Researcher: The target is a bacterial FeoA-like domain-containing protein, from a family associated with ferrous iron transport. Its site combines a loop with neighbouring strands and the edges of helices, and the binder is a helical miniprotein of 76 residues.

Target sequence: MYGKPKTLADLPELGFAIIRGSPGDAPLQARLRELGLCAGTDVEFERRAPLGDPMVVRFRGTRLCLRRAEAALIEVDPADEA

Starting binder sequence: SDEERRPLIASIEAYAEVFLDQGKSPDEIVEQILEELRRAAQQGDESYEQFFRILSEEELREIIEATVARLRRERQ

Predicted starting complex, target first:
Amino acid sequence: MYGKPKTLADLPELGFAIIRGSPGDAPLQARLRELGLCAGTDVEFERRAPLGDPMVVRFRGTRLCLRRAEAALIEVDPADEA
Amino acid sequence: SDEERRPLIASIEAYAEVFLDQGKSPDEIVEQILEELRRAAQQGDESYEQFFRILSEEELREIIEATVARLRRERQ
Repeated sequence: MYGKPKTLADLPELGFAIIRGSPGDAPLQARLRELGLCAGTDVEFERRAPLGDPMVVRFRGTRLCLRRAEAALIEVDPADEA
Repeated sequence: SDEERRPLIASIEAYAEVFLDQGKSPDEIVEQILEELRRAAQQGDESYEQFFRILSEEELREIIEATVARLRRERQ
């Protein structure tokens, strides 16, 4: 049975992940690259506002707001503490 | 009402905290937040659509401005 890839939108609050990319969305992929959120980057899902948007993520000493629709296009490998 | 606006203000606060950390000016922050809220409503988010039906863009701007000013004071 084929399972879909996990996305940044699937992370629980305070969860960690490693960015894989946004394989079906070249403009988003380019934007992530400009912001330094490249493949291999460790990110933490810090929190989500009560309306569900924005999601706040932290990486490399900075923060970024993402809409849920954007986060759902960003594939990740969950990296929760073992 | 205050209870109806609380979730909106929380979203504005999240954006504002991030943009303040990025060193953006208050005017830039206000415009970017308004743009983000407008896009969410345009993408069919029912909560944001409802807020734009109840509040004019001028009223939303005033709420954003007040929130940004408050957060700036709290960070000092």

How do the two meet?

Modeller: All the structures and outcomes here are computed, and none is an experimental measurement. The binder's first helix runs along the target's Pro50 to Pro54 loop and onto the strand bearing Arg63, Leu64 and Cys65. The binder's second helix faces target Arg67, and its third lies against target Leu51.

Researcher: The first round makes the binder mutation p.Gln43Asn. What's the binding verdict?

Modeller: Indifferent, with no real change predicted. Gln43, in the second helix, hydrogen bonds to target Arg67. Asparagine keeps the amide but is a carbon shorter and only grazes that arginine, so the bond seems to contribute little. Gln43 stays.

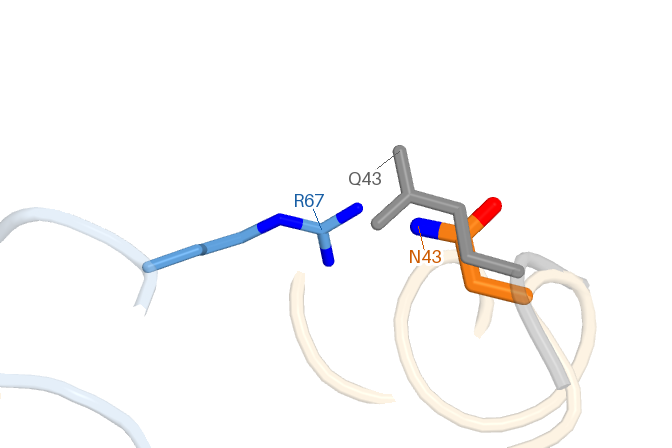
The p.Gln43Asn mutation beside target Arg67, with the old side chain in gray, the new one in orange and the target in blue. Each close-up shows one of several predicted models, with close polar atoms joined by dashes; a bond that most other predictions lack is treated as absent in the text.

Researcher: Where does p.Arg39Glu stand relative to the running best?

Modeller: Ahead of it in predicted binding. Arg39, also in the second helix, holds a positive charge close to target Arg67. Glutamate rests against that arginine instead, though without a salt bridge, while binder Val18 loses contact with target Val56. Relief of charge repulsion is the likely benefit. This variant becomes the running best.

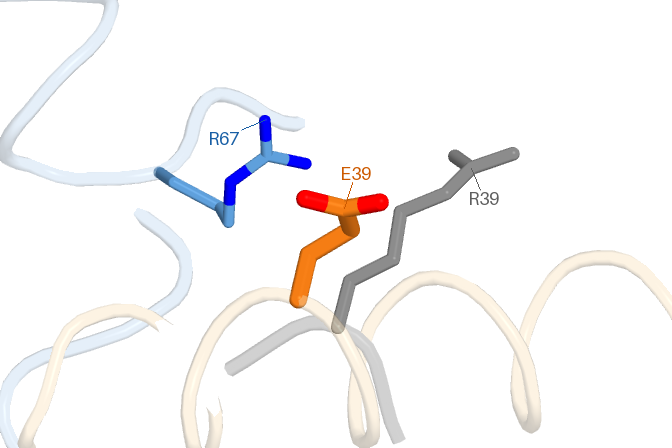
The p.Arg39Glu mutation with target Arg67.

Researcher: Do p.Leu8Tyr and p.Tyr15Ile together push affinity up or down?

Modeller: Down sharply, by the prediction. Both sit in the first helix, where Leu8 only brushes target Leu51 and Tyr15 lies against target Pro54 and Cys65. The variant cannot be placed reliably on the target, so there are no new contacts to read. Isoleucine may be unable to replace the broad ring at position 15, but the two effects cannot be separated. Neither mutation is kept.

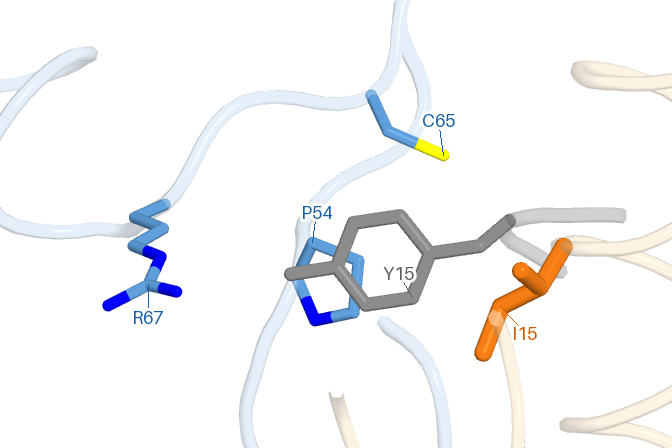
The p.Tyr15Ile mutation with target Pro54, Cys65 and Arg67.

Researcher: Rate p.Tyr48His combined with p.Arg75Glu as a change to binding.

Modeller: Most likely neutral, as modelled. Tyr48, in the third helix, touches target Leu51 and hydrogen bonds to the backbone of target Asp53. Histidine keeps only the leucine contact. In the fourth helix, Arg75 sits near the like-charged target Arg63, whereas glutamate finds no lasting partner. A lost bond and a relieved repulsion might cancel, or both might be minor. The running best stands.

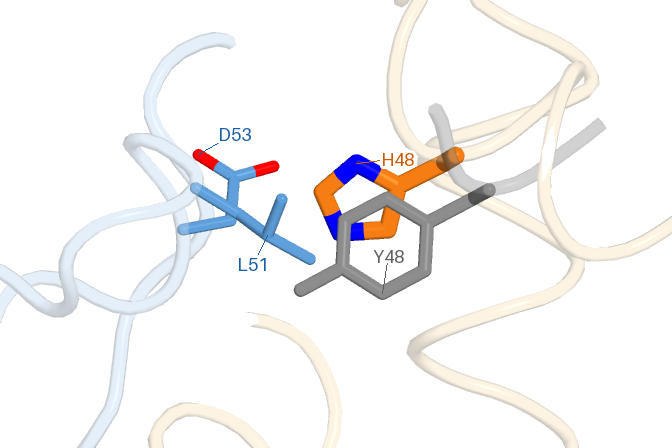
The p.Tyr48His mutation with target Leu51 and Asp53.

Researcher: What's the verdict on p.Asp45Glu?

Modeller: Indifferent, with computed binding about the same. Asp45, in the loop between the binder's second and third helices, skims target Leu51 and Arg68. The longer glutamate forms a salt bridge with Arg68, but an exposed ion pair competes with water and may earn little. Asp45 remains after this round.

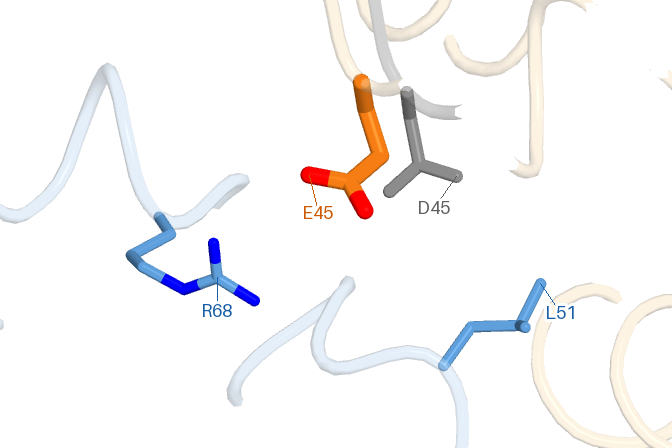
The p.Asp45Glu mutation with target Leu51 and Arg68.

Researcher: How does p.Val18Pro compare with the running best?

Modeller: It is predicted to fall far behind. Val18, in the first helix, nestles against target Arg63, Leu64 and Cys65. With proline there, no dependable bound arrangement emerges. Proline lacks the backbone hydrogen that a helix uses for bonding, so it probably distorts the stretch that meets the target's strand. Val18 stays.

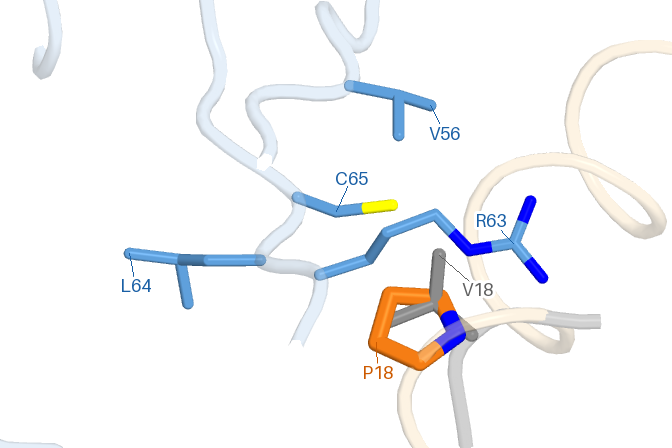
The p.Val18Pro mutation with target Val56, Arg63, Leu64 and Cys65.

Researcher: Which way does affinity move with p.Leu8Phe plus p.Ala40Gly?

Modeller: Up, in the prediction. Phe8 settles against target Leu51, which the leucine hardly reaches. In the second helix, Ala40 lightly touches target Asp53 and Arg67, and glycine retains just the faint Arg67 contact.

The surroundings shift too. Binder Tyr48 moves from target Leu51 to Arg67, binder Ser47 meets Leu51, and binder Val18 regains target Val56. Binder Glu36 loses its salt bridge to Arg67, and binder Glu39 eases away from that arginine. Fuller cover of the leucine could help, as could the room left by glycine, but neither mutation can claim the gain alone. Both enter the running best.

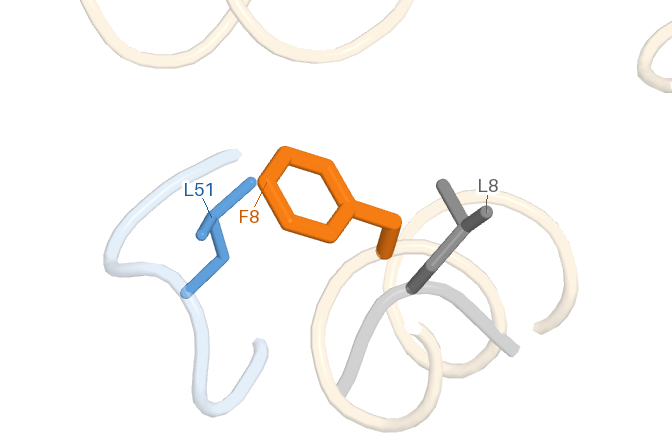
The p.Leu8Phe mutation with target Leu51.

Researcher: How would you rate p.Phe51Ala together with p.Arg75Asp?

Modeller: Very harmful to expected binding. The binder's Phe51, in the third helix, presses against the target's Leu51. Alanine makes no stable contact, and binder Ser47 also lets go of the leucine. Asp75 has no steady partner, removing the like-charge pairing with target Arg63, and binder Glu36 is no longer near target Glu70. Since an acid at position 75 is tolerated in the earlier pair, I suspect the missing phenyl ring, though this round does not isolate it. Both mutations are dropped.

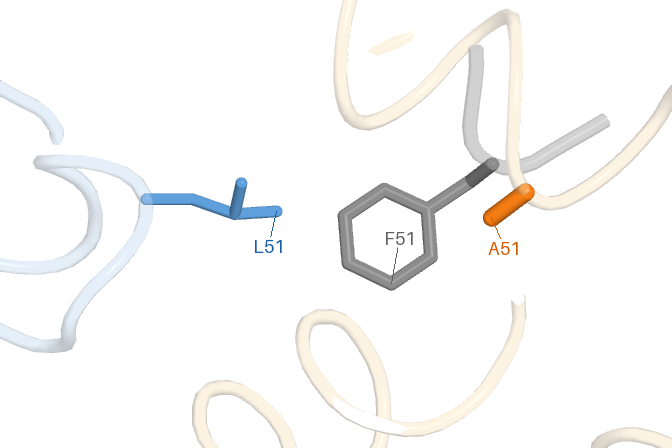
The binder's p.Phe51Ala mutation with target Leu51.

Researcher: What's the binding verdict on p.Asp45Glu in the present running best?

Modeller: Favorable, with stronger binding predicted. In this background, Asp45 lies near the like-charged target Asp53. Glutamate remains near it, but also reaches target Arg67 and Ala69 and forms a salt bridge with Arg67. Binder Ser47 gains contact and a hydrogen bond with Asp53, while binder Val18 loses target Val56.

The same mutation makes no difference earlier, when it pairs with Arg68. The changes at positions 8 and 40 appear to have put the loop where the extra length is useful. Glu45 is carried forward.

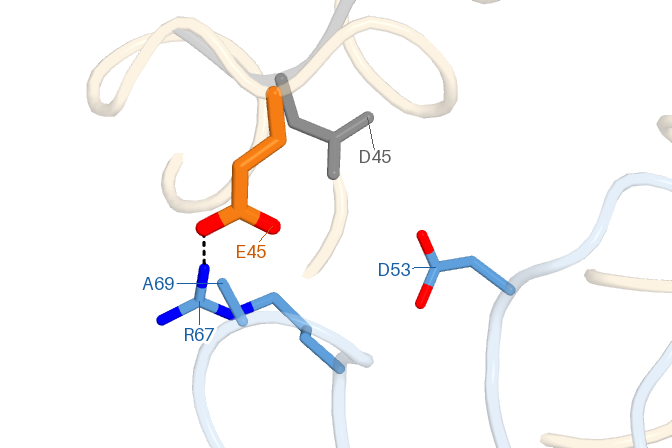
The p.Asp45Glu mutation with target Asp53, Arg67 and Ala69.

Researcher: Where does p.Ser47Phe stand against that design?

Modeller: Behind it in modelled binding. Ser47, in the third helix, touches target Leu51 and Asp53 and hydrogen bonds to the aspartate. Phenylalanine touches both but cannot make that bond. Binder Tyr48 picks up a hydrogen bond to Asp53 and binder Val18 recovers target Val56, yet the binder's Phe8 and Phe51 both lose the target leucine. The added ring seems to displace better-placed neighbours, so Ser47 stays.

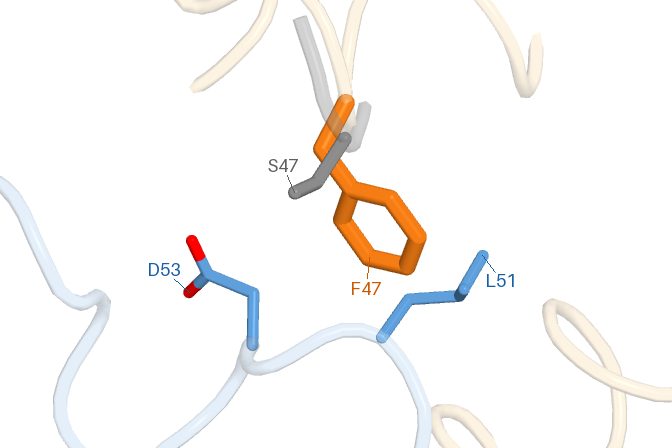
The p.Ser47Phe mutation with target Leu51 and Asp53.

Researcher: Does p.Gly40Trp raise or lower affinity?

Modeller: It lowers predicted affinity a great deal. Gly40 just grazes target Arg67, whereas tryptophan lies against target Asp53, Pro54 and Arg67. However, binder Glu45 loses its close fit against target Arg67 and Ala69, and binder Ser47 loses target Leu51. The indole probably acts as a wedge, making contacts of its own while spoiling the fit around it. Gly40 is retained.

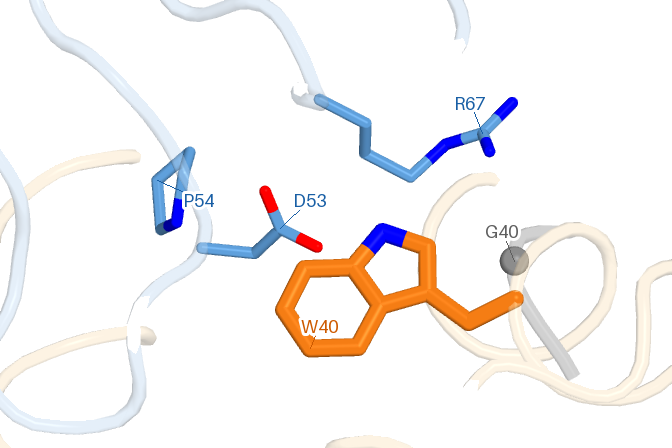
The p.Gly40Trp mutation with target Asp53, Pro54 and Arg67.

Researcher: Rate p.Gln50Leu for its effect on binding.

Modeller: Neutral, most likely, on the computed result. Gln50, in the third helix, sits at the fringe of target Leu51, and leucine gets no more involved. A hydrophobic side chain presumably offers little if it cannot reach the patch. The running best keeps Gln50.

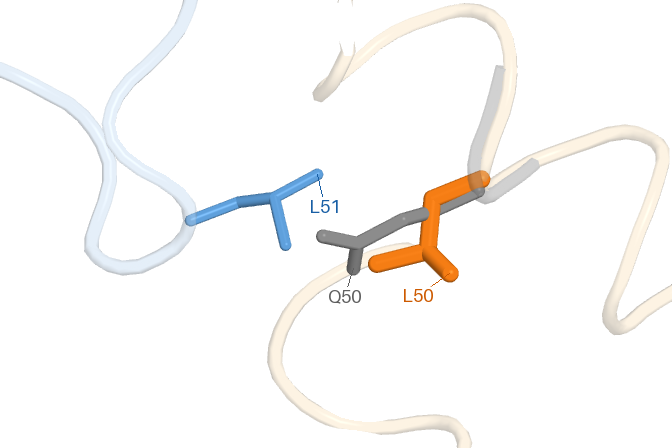
The p.Gln50Leu mutation with target Leu51.

Researcher: And the verdict on p.Phe8Lys?

Modeller: Indifferent, with no real shift in predicted binding. Lysine makes only glancing contact with target Leu51, where the phenylalanine sits snugly. Binder Gln50 moves onto the leucine as binder Ser47 comes off it. The ring at position 8 therefore looks dispensable here, which cautions against crediting it for the earlier gain alongside p.Ala40Gly. Phe8 stays, since lysine brings no advantage.

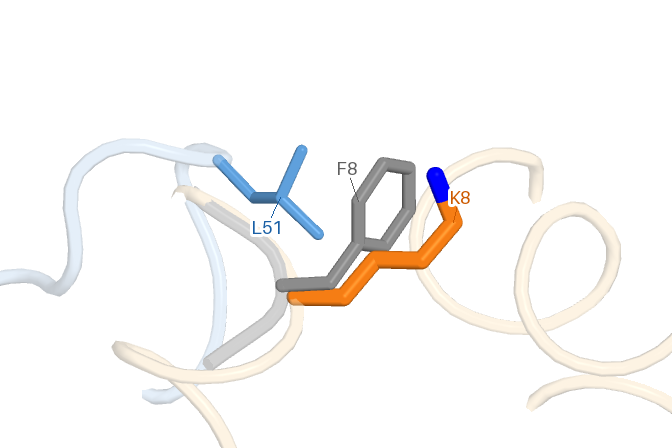
The p.Phe8Lys mutation with target Leu51.

Researcher: Is p.Ser11Thr ahead of the running best, behind it or level?

Modeller: Behind, the prediction says. Ser11, in the first helix, hydrogen bonds to the backbone of target Asp53. Threonine loses that bond and only skims target Ala49, Leu51, Asp53 and Pro54. Binder Ala14 also loses target Pro54, binder Glu45 loses target Ala69, and binder Ser47 no longer bonds to Asp53. The extra methyl group probably keeps the hydroxyl from seating against the loop. Ser11 is kept.

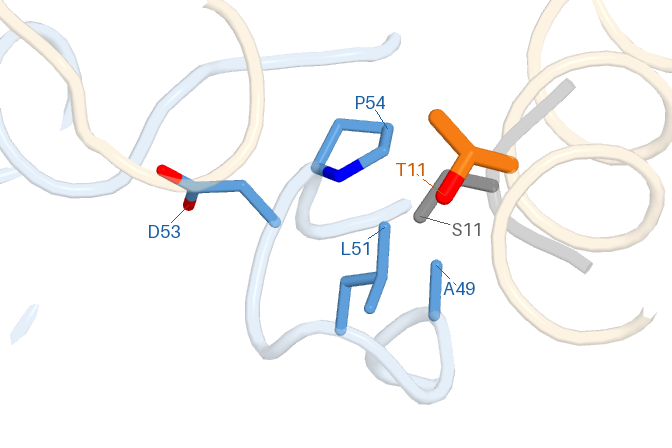
The p.Ser11Thr mutation with target Ala49, Leu51, Asp53 and Pro54.

Researcher: Do p.Pro7Lys and p.Glu45Lys together send affinity up or down?

Modeller: Far down, as computed. Pro7, in the first helix, rests on target Leu51, and lysine there touches both that leucine and target Pro50. Lys45 abandons target Arg67 and Ala69 for a salt bridge with target Asp53 and a hydrogen bond to the Leu51 backbone. Binder Glu36 regains its bridge to Arg67, but binder Ser47 loses its hold on Asp53, and binder Gln22 loses a hydrogen bond to the backbone of target Arg63.

The new ion pairs may come at the expense of a better network, though the proline replacement could also be responsible. Neither mutation is adopted.

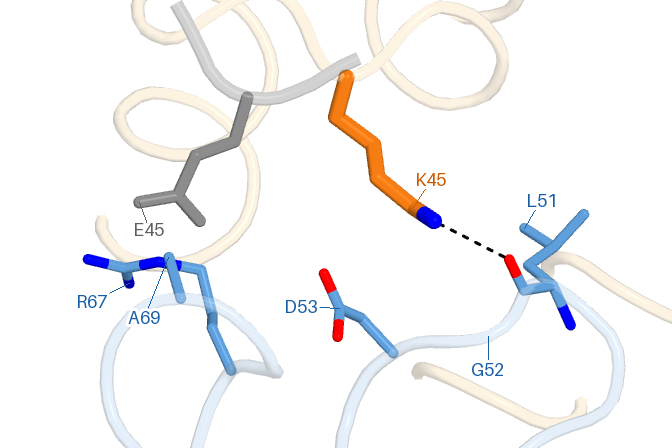
The p.Glu45Lys mutation with target Leu51, Gly52, Asp53, Arg67 and Ala69.

Researcher: How do you rate p.Glu39Tyr?

Modeller: Probably neutral for predicted binding. Glu39 by now has only slight contact with target Arg67, and tyrosine lies against it more fully. Binder Glu17 gains a salt bridge to target Arg63, while binder Gln22 loses its bond to that residue's backbone. Binder Glu45 and Ser47 lose target Ala69 and Leu51, respectively. That an uncharged ring does as well suggests that the earlier benefit at position 39 comes from removing arginine. Glu39 stays.

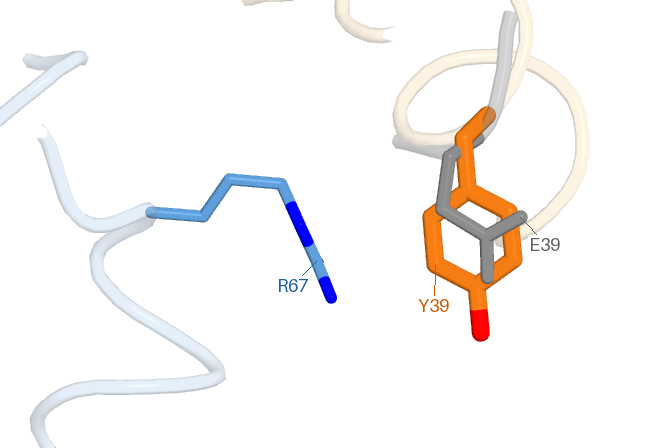
The p.Glu39Tyr mutation with target Arg67.

Researcher: Which design comes out best overall?

Modeller: The one carrying p.Leu8Phe, p.Arg39Glu, p.Ala40Gly and p.Asp45Glu. It is predicted to bind far better than the starting design, and its interface is modelled with confidence.

Final binder sequence: SDEERRPFIASIEAYAEVFLDQGKSPDEIVEQILEELREGAQQGEESYEQFFRILSEEELREIIEATVARLRRERQ

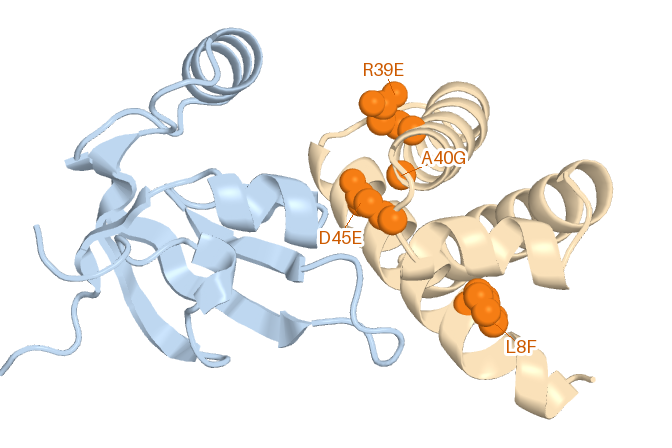
The whole final complex, with the target in pale blue, the binder in pale orange and the side chains that differ from the start as orange spheres.

Researcher: So what does this target want from a binder?

Modeller: The predictions favor an unbroken first helix, with a small hydroxyl at Ser11 for the target's Asp53 backbone and nonpolar surface at Ala14, Tyr15 and Val18 for target Pro54 and the strand around Cys65. Binder Glu17 and Asp21 pair with target Arg47 and Arg63, though neither is varied here.

Target Leu51 is covered by binder Pro7, Phe8, Ser47 and Phe51. The Phe51 ring looks worth keeping, although the evidence for it, as for Tyr15 and Pro7, comes from paired mutations. Binder positions 8, 43 and 50 are more forgiving.

Near target Arg67 and Asp53, the predictions favor no positive charge at binder position 39, very little bulk at 40, a glutamate able to reach Arg67 at 45, and a small hydrogen-bonding side chain at 47. They argue against proline at 18, branching at 11, and large rings at 40 or 47, where added bulk disturbs the neighbouring contacts.